Biochemist: What is the target, and where does the binder sit?

Structural biologist: It is a reverse transcriptase RNase H-like domain-containing protein from the Closterium peracerosum-strigosum-littorale complex, possibly just one domain. The site is mostly a surface of strands. Every structure and binding effect we discuss is computed, not measured.

Biochemist: The target sequence is: MSPPVLRISDPNRPYEFVTDVSDIAIGAVLLKDFGDGLQPVAYESRKLQGAEKNYAVHDKEMLAIVHAFKTWRCCLTGADVTVRTDHKSLQYLRAQPNLNPRQIRWLDFLESNFHYTITYKRGANNIADALTRPTVHTAAILIAQSNPLLT

The starting design, a 75-residue minibinder, is: RRRRRLSPRDKFRIGMLIRIAYAYGLPYSSVDRLLRSSGSATVEILDTDNPNVPRVVYDGEDYYYDLDTEEFYEA

Computed backbone of the complex, before any changes:
Amino acid sequence: MSPPVLRISDPNRPYEFVTDVSDIAIGAVLLKDFGDGLQPVAYESRKLQGAEKNYAVHDKEMLAIVHAFKTWRCCLTGADVTVRTDHKSLQYLRAQPNLNPRQIRWLDFLESNFHYTITYKRGANNIADALTRPTVHTAAILIAQSNPLLT
Amino acid sequence: RRRRRLSPRDKFRIGMLIRIAYAYGLPYSSVDRLLRSSGSATVEILDTDNPNVPRVVYDGEDYYYDLDTEEFYEA
Repeated sequence: MSPPVLRISDPNRPYEFVTDVSDIAIGAVLLKDFGDGLQPVAYESRKLQGAEKNYAVHDKEMLAIVHAFKTWRCCLTGADVTVRTDHKSLQYLRAQPNLNPRQIRWLDFLESNFHYTITYKRGANNIADALTRPTVHTAAILIAQSNPLLT
Repeated sequence: RRRRRLSPRDKFRIGMLIRIAYAYGLPYSSVDRLLRSSGSATVEILDTDNPNVPRVVYDGEDYYYDLDTEEFYEA
């Protein structure tokens, strides 16, 4: 019936987003399960600015995560959020012994405001190696970004 | 100044969406719709005979994206 209707509006409001990073930009795609699998519902991308262009890769990946949470704060506050990254070390941020001050501030921000898990997801070119199966999620519905131009 | 083609920023955005659609087993229409609704460029992402190399039509120009190398090349 109504396309995006969910009967699940409970404290268990799962969201997922996947981050990506390059030499010039950070980005993320937000996904939500409306009952028949995860669907991409928004994306965000921005250029790296100033000193950010010289961050180590893991700091750029963490920046992408922080930026996604800030961008979608209204949706993600109070939700259970899964963050997928293709940078394995981010799964273990809390266990890292030598976080720099930037990482500490970012971690404090995330832990104070959100309920989340960071999980490794291989990039597309590694999916065949994992073989197998079930890395494929099969459902698809789109909700426009909260961009005023969209609808 | 040269006419804009597939810019580095658009390569990043389109590449990201292709990789995510592929990783989640989603049709490319579920993600190229996000690009069309947010941008002025006309973008379609299409399957080809090689599932690792989808075709990207960007403002009428054909490109191919290689999921293994994560690079675009022209038709």

What do the changes R9L/L35R/S38R do?

Structural biologist: Binder R9, in helix 1, grazes target I24 and K47. In helix 2, L35 leans on target Y43 and S38 hydrogen-bonds to it. The modelled interface improves, and this mutant becomes the parent, the running best. The pose shifts, L9 rests against target K47, and R35 hydrogen-bonds to Y43. R38 reaches the Y43 backbone and forms a salt bridge with target E44. Longer polar side chains may suit this edge, though no change is isolated.

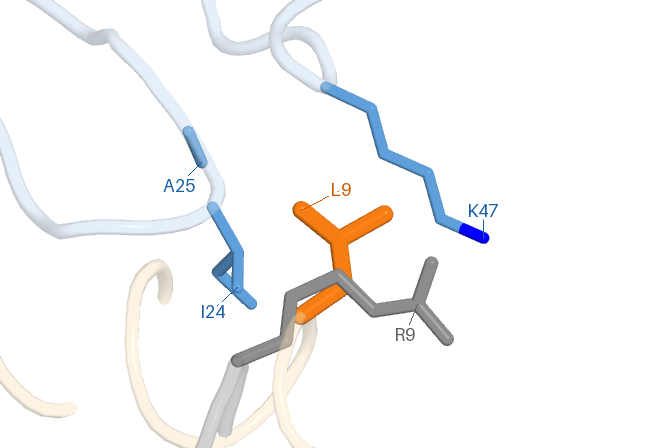
R9L beside target I24, A25 and K47, with the old side chain gray, the new one orange and target residues blue. Here and below, any dashes link polar atoms that lie close in one sampled model; the description keeps to bonds found in a majority of the models.

Biochemist: What about L17F/I20V/Y64F?

Structural biologist: In helix 1, L17 touches target Y43, and I20 touches target V18 and V29. Y64, on a strand, has no lasting contact. The mutant scores below the parent. V20 keeps both partners, but F17 moves to target P40, and the R35 and R38 hydrogen bonds to Y43 disappear. The larger ring may displace helix 2.

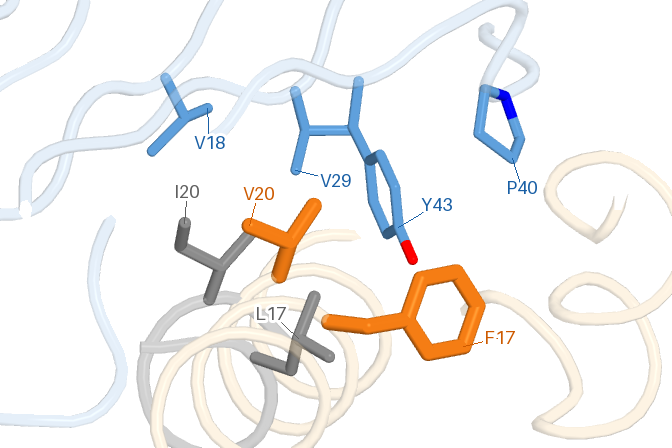
I20V and L17F with target V18, V29, P40 and Y43.

Biochemist: And Y22R/L26W/D47A?

Structural biologist: Y22, in helix 1, lies against target A124 and I127, and loop residue L26 against target P40. Binder D47 has no steady partner. This comes out behind in the prediction. W26 adds contacts with target L31, L38 and Q39, but R22 holds nothing, binder Y24 loses its packing against target E16, and binder S30 leaves P40. The tryptophan's gains may come at its neighbours' expense.

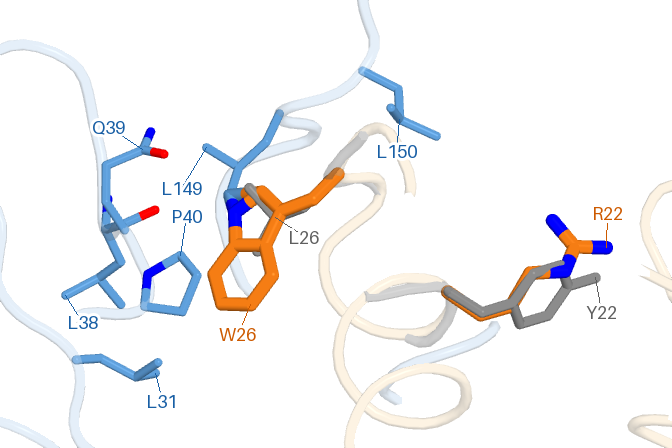
L26W and Y22R near target L31, L38, Q39 and P40, with the old binder laid onto the new pose.

Biochemist: What happens with I20V/S30A/E70R?

Structural biologist: I20 sits on target V18 and V29, S30 in helix 2 meets target P40, and E70 on a strand has no regular contact. The mutant scores above the parent and replaces it. V20 and A30 keep those partners, while R70 brushes target D86. Binder F12 gains target S45, and R35 loses its hydrogen bond. Small nonpolar residues may seat the helices better. I20V also appeared alongside L17F, so its effect may depend on its company.

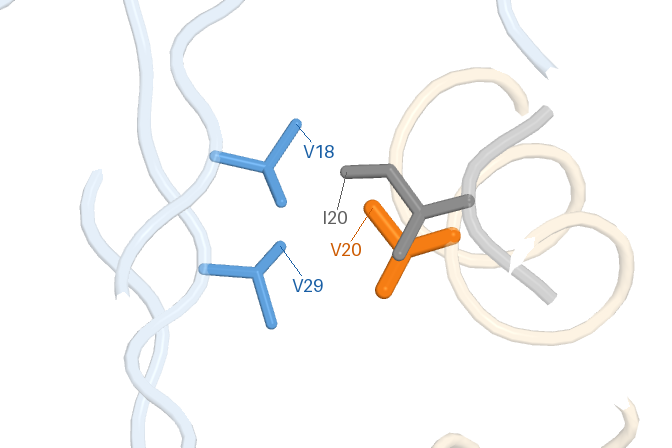
I20V against target V18 and V29.

Biochemist: How does Y24A/N52Y/R70V fare?

Structural biologist: Y24, in helix 1, hydrogen-bonds to target E16 and R84 and nestles among V18, L31 and L38. Binder N52 has no stable contact, and R70 only skims target D86. The modelled interface deteriorates sharply, leaving no reliable pose. Losing the tyrosine's ring and hydroxyl is the likeliest cause.

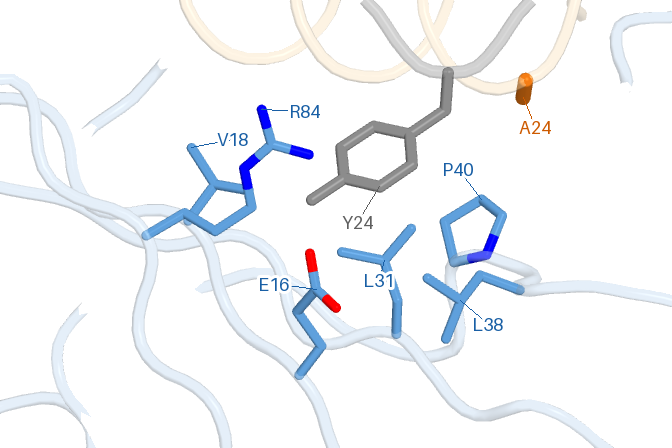
Y24A laid onto the earlier design's pose, with target E16, V18, L31, L38, P40 and R84.

Biochemist: And Y22V/A23V, in helix 1?

Structural biologist: In this parent Y22 has no persistent contact, and the A23 backbone hydrogen-bonds to target R133. The prediction is about level, so the parent stays. V22 touches target A124, and V23 touches K121, G123 and A124. Extra contact along this flank apparently brings little net gain.

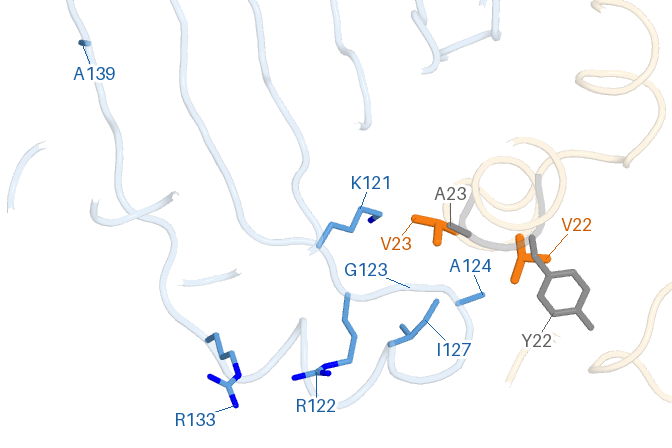
A23V and Y22V near target K121, G123, A124 and R133.

Biochemist: What about M16R/R33D?

Structural biologist: M16, in helix 1, spreads over target D20, G27, A28, V29 and Y43. R33, in helix 2, hydrogen-bonds to the backbone of target P40. The mutant scores far below the parent and cannot be placed with confidence. Arginine probably brings a charge into a largely nonpolar patch, and aspartate cannot donate the hydrogen bond R33 makes. Either could be responsible.

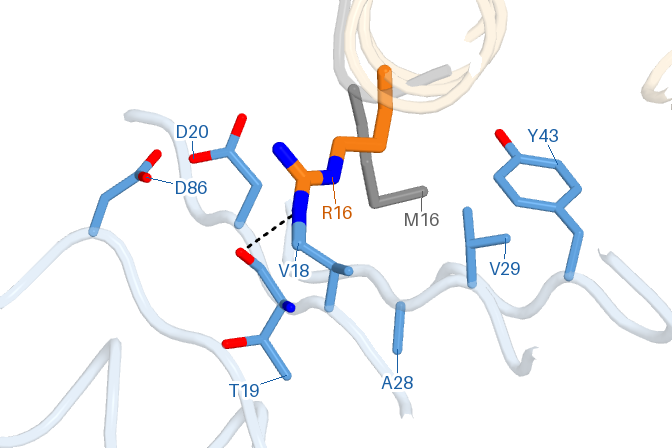
M16R with target V18, D20, A28, V29 and Y43.

Biochemist: What does F12L/Y22F do?

Structural biologist: F12, in helix 1, covers target D20, V21, S22, A25, I26, G27 and S45, while Y22 has no steady partner. This falls far behind in the prediction, with no dependable pose. I suspect F12L, since a flat ring can lie close over small residues such as glycine and alanine in a way branched leucine cannot.

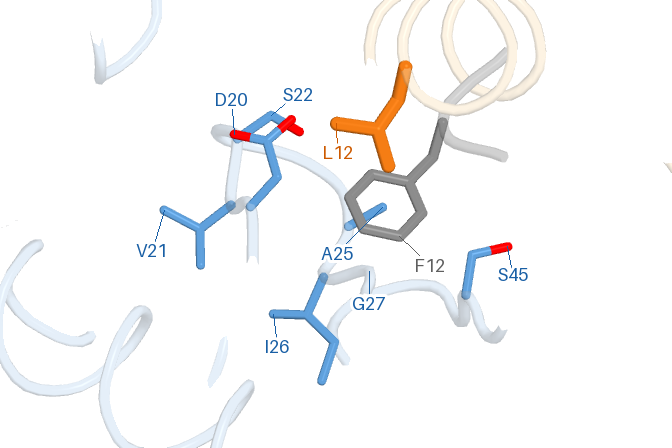
F12L with target D20, V21, S22, A25, I26, G27 and S45.

Biochemist: And F12M/G25V?

Structural biologist: F12 covers that same patch, and G25, in the following loop, has no lasting contact. The modelled interface deteriorates greatly, and the binder's position is uncertain. Methionine is hydrophobic but lacks the ring. Valine may also strain a turn that glycine accommodates.

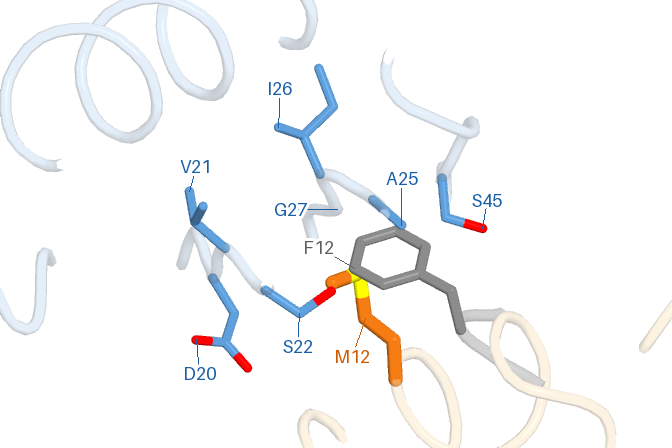
F12M with target D20, V21, S22, A25, I26, G27 and S45.

Biochemist: What comes of L9R/M16I/Y22R?

Structural biologist: L9 touches target K47, M16 occupies its patch around target G27 and V29, and Y22 is unengaged. The mutant scores below the parent. R9 touches target I24 and hydrogen-bonds to S45, which binder F12 and R13 both lose. I16 misses target G27, binder L17 leaves Y43, and R22 finds no partner. Shorter, branched isoleucine may fit less well, or R9 may disturb its neighbours.

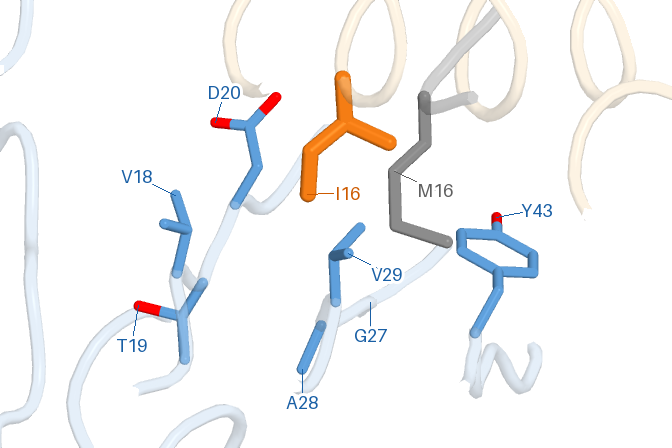
M16I with target V18, D20, G27, A28, V29 and Y43.

Biochemist: How about R13L/Y22K/A23P?

Structural biologist: All are in helix 1. R13 hydrogen-bonds to target S45, Y22 has no regular contact, and the A23 backbone bonds to target R133. The mutant comes out far behind in the prediction. L13 meets target Y43, K22 meets L131, and P23 just grazes I127, A130 and L131. Proline lacks a backbone NH and may distort the helix beside binder Y24.

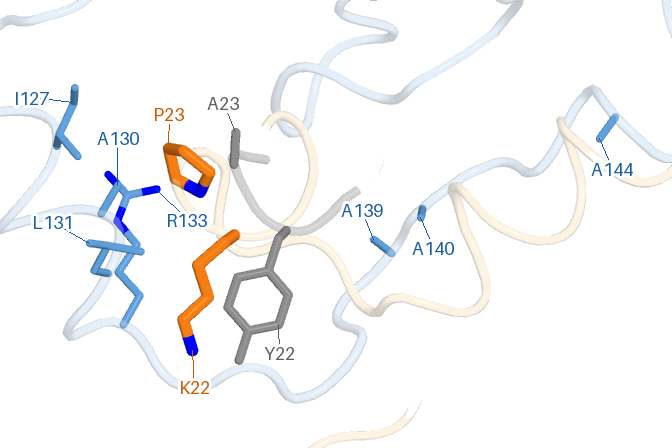
Y22K and A23P near target I127, A130, L131 and R133.

Biochemist: And F12K/V20L/G25I?

Structural biologist: F12 lies over the patch around target A25 and G27, V20 over target V18 and V29, and G25 has no steady contact. It scores far below the parent, without a trustworthy pose. Lysine replaces the ring with a charged chain, leucine may crowd the valines, and isoleucine may strain the loop. Their shares cannot be separated.

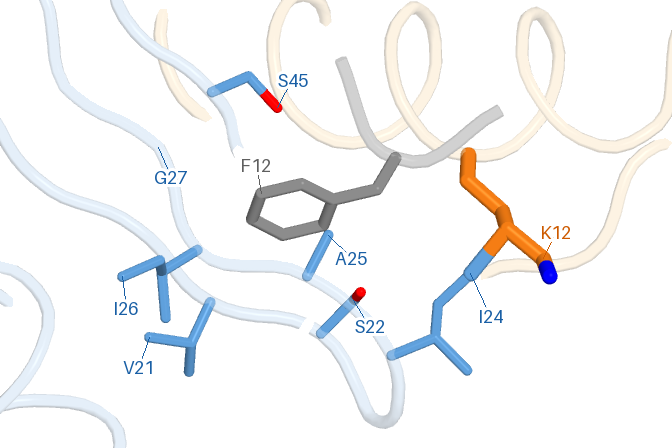
F12K with target V21, S22, A25, I26, G27 and S45.

Biochemist: What about R19H/V20Y?

Structural biologist: R19, in helix 1, forms a salt bridge with target D20, and binder V20 contacts target V18 and V29. The modelled interface deteriorates severely, and no clear placement emerges. Histidine, shorter and mostly neutral, probably loses the bridge, while tyrosine may be too large for the space.

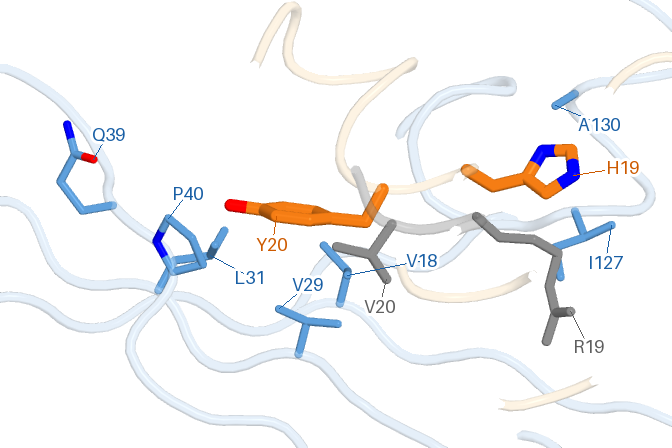
V20Y and R19H near target V18, V29, L31 and P40.

Biochemist: What does Y24F/L26D/N52K give?

Structural biologist: Y24 bonds to target E16 and R84 and sits among V18, L31 and L38. L26 rests on target P40, and N52 is unengaged. The mutant lands far behind in the prediction, in a different pose. F24 retains only target L31, and neither D26 nor K52 has a steady partner. The hydroxyl may help position the ring, but putting a charge beside P40 could matter as much.

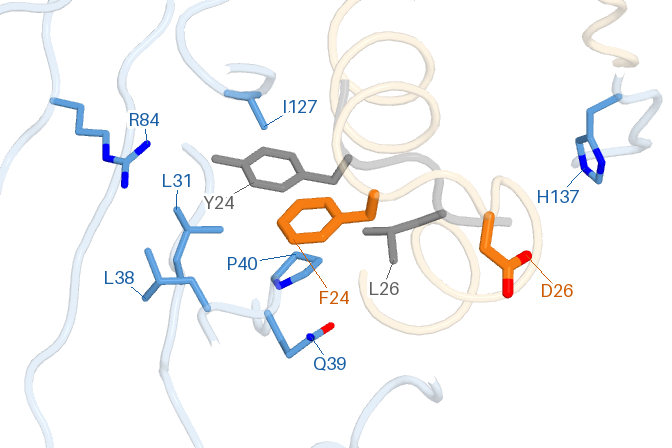
Y24F and L26D near target L31, L38, P40 and R84.

Biochemist: And R13H/M16W?

Structural biologist: R13 hydrogen-bonds to target S45, and M16 reaches from target D20 to Y43. This scores well below the parent, a large drop. H13 keeps the S45 bond and adds Y43. W16 gains target V18 and T19 but loses A28, while binder F12 leaves S45 and V31 leaves P40. Tryptophan's bulk probably pushes the helices out of place.

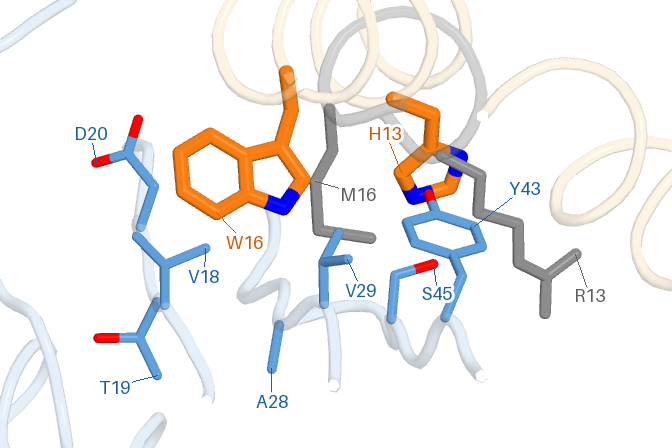
M16W and R13H with target V18, T19, D20, A28, V29, Y43 and S45.

Biochemist: What happens with R13A/R36N?

Structural biologist: R13 has that bond to target S45, and R36, in helix 2, has no lasting contact. The modelled interface improves, and both changes are kept. A13 only brushes target Y43 and S45, N36 stays unengaged, and binder L9 gains target R46. The R13 bond seems dispensable. A small residue may let helix 1 settle, though the contacts do not clearly explain the gain.

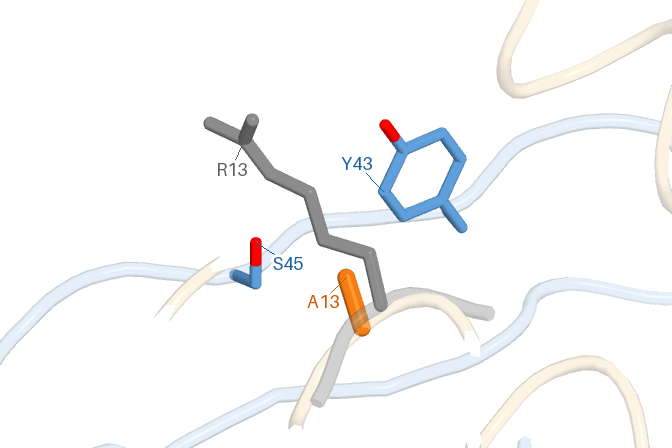
R13A beside target Y43 and S45.

Biochemist: Which design is best overall?

Structural biologist: That one, which carries R9L/R13A/I20V/S30A/L35R/R36N/S38R/E70R. It scores far above the start, with a confidently predicted interface.

Its sequence is: RRRRRLSPLDKFAIGMLIRVAYAYGLPYSAVDRLRNSRGSATVEILDTDNPNVPRVVYDGEDYYYDLDTREFYEA

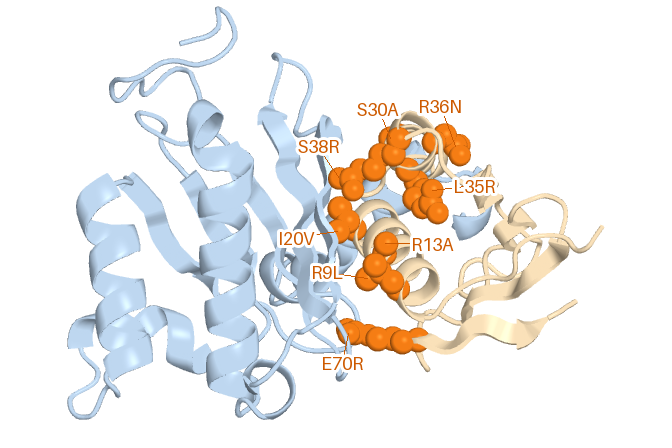
The final complex, with the target pale blue, the binder pale orange and side chains that differ from the start as orange spheres.

Biochemist: So what does this target want from a binder?

Structural biologist: The predictions favor a helix laid across the strands, with phenylalanine at binder position 12 over target A25 and G27, methionine at 16 over A28 and V29, and valine at 20 against V18. Binder R19 pairs with target D20, and Y24 offers its ring to L31 and L38 and its hydroxyl to E16. Leucines at 9 and 17 and alanine at 13 complete that face.

Around target P40 and Y43, they favor nonpolar L26, A30, V31 and L34 on the binder, with R33 and R38 bonding to the target's backbone and R35 against Y43.

They disfavor losing the ring at 12 or the tyrosine at 24, bulkier residues at 16, 17, 20 or 26, charge at 16 or 26, proline at 23 and branched residues in place of G25. Because the changes come in groups, each of these preferences is an inference.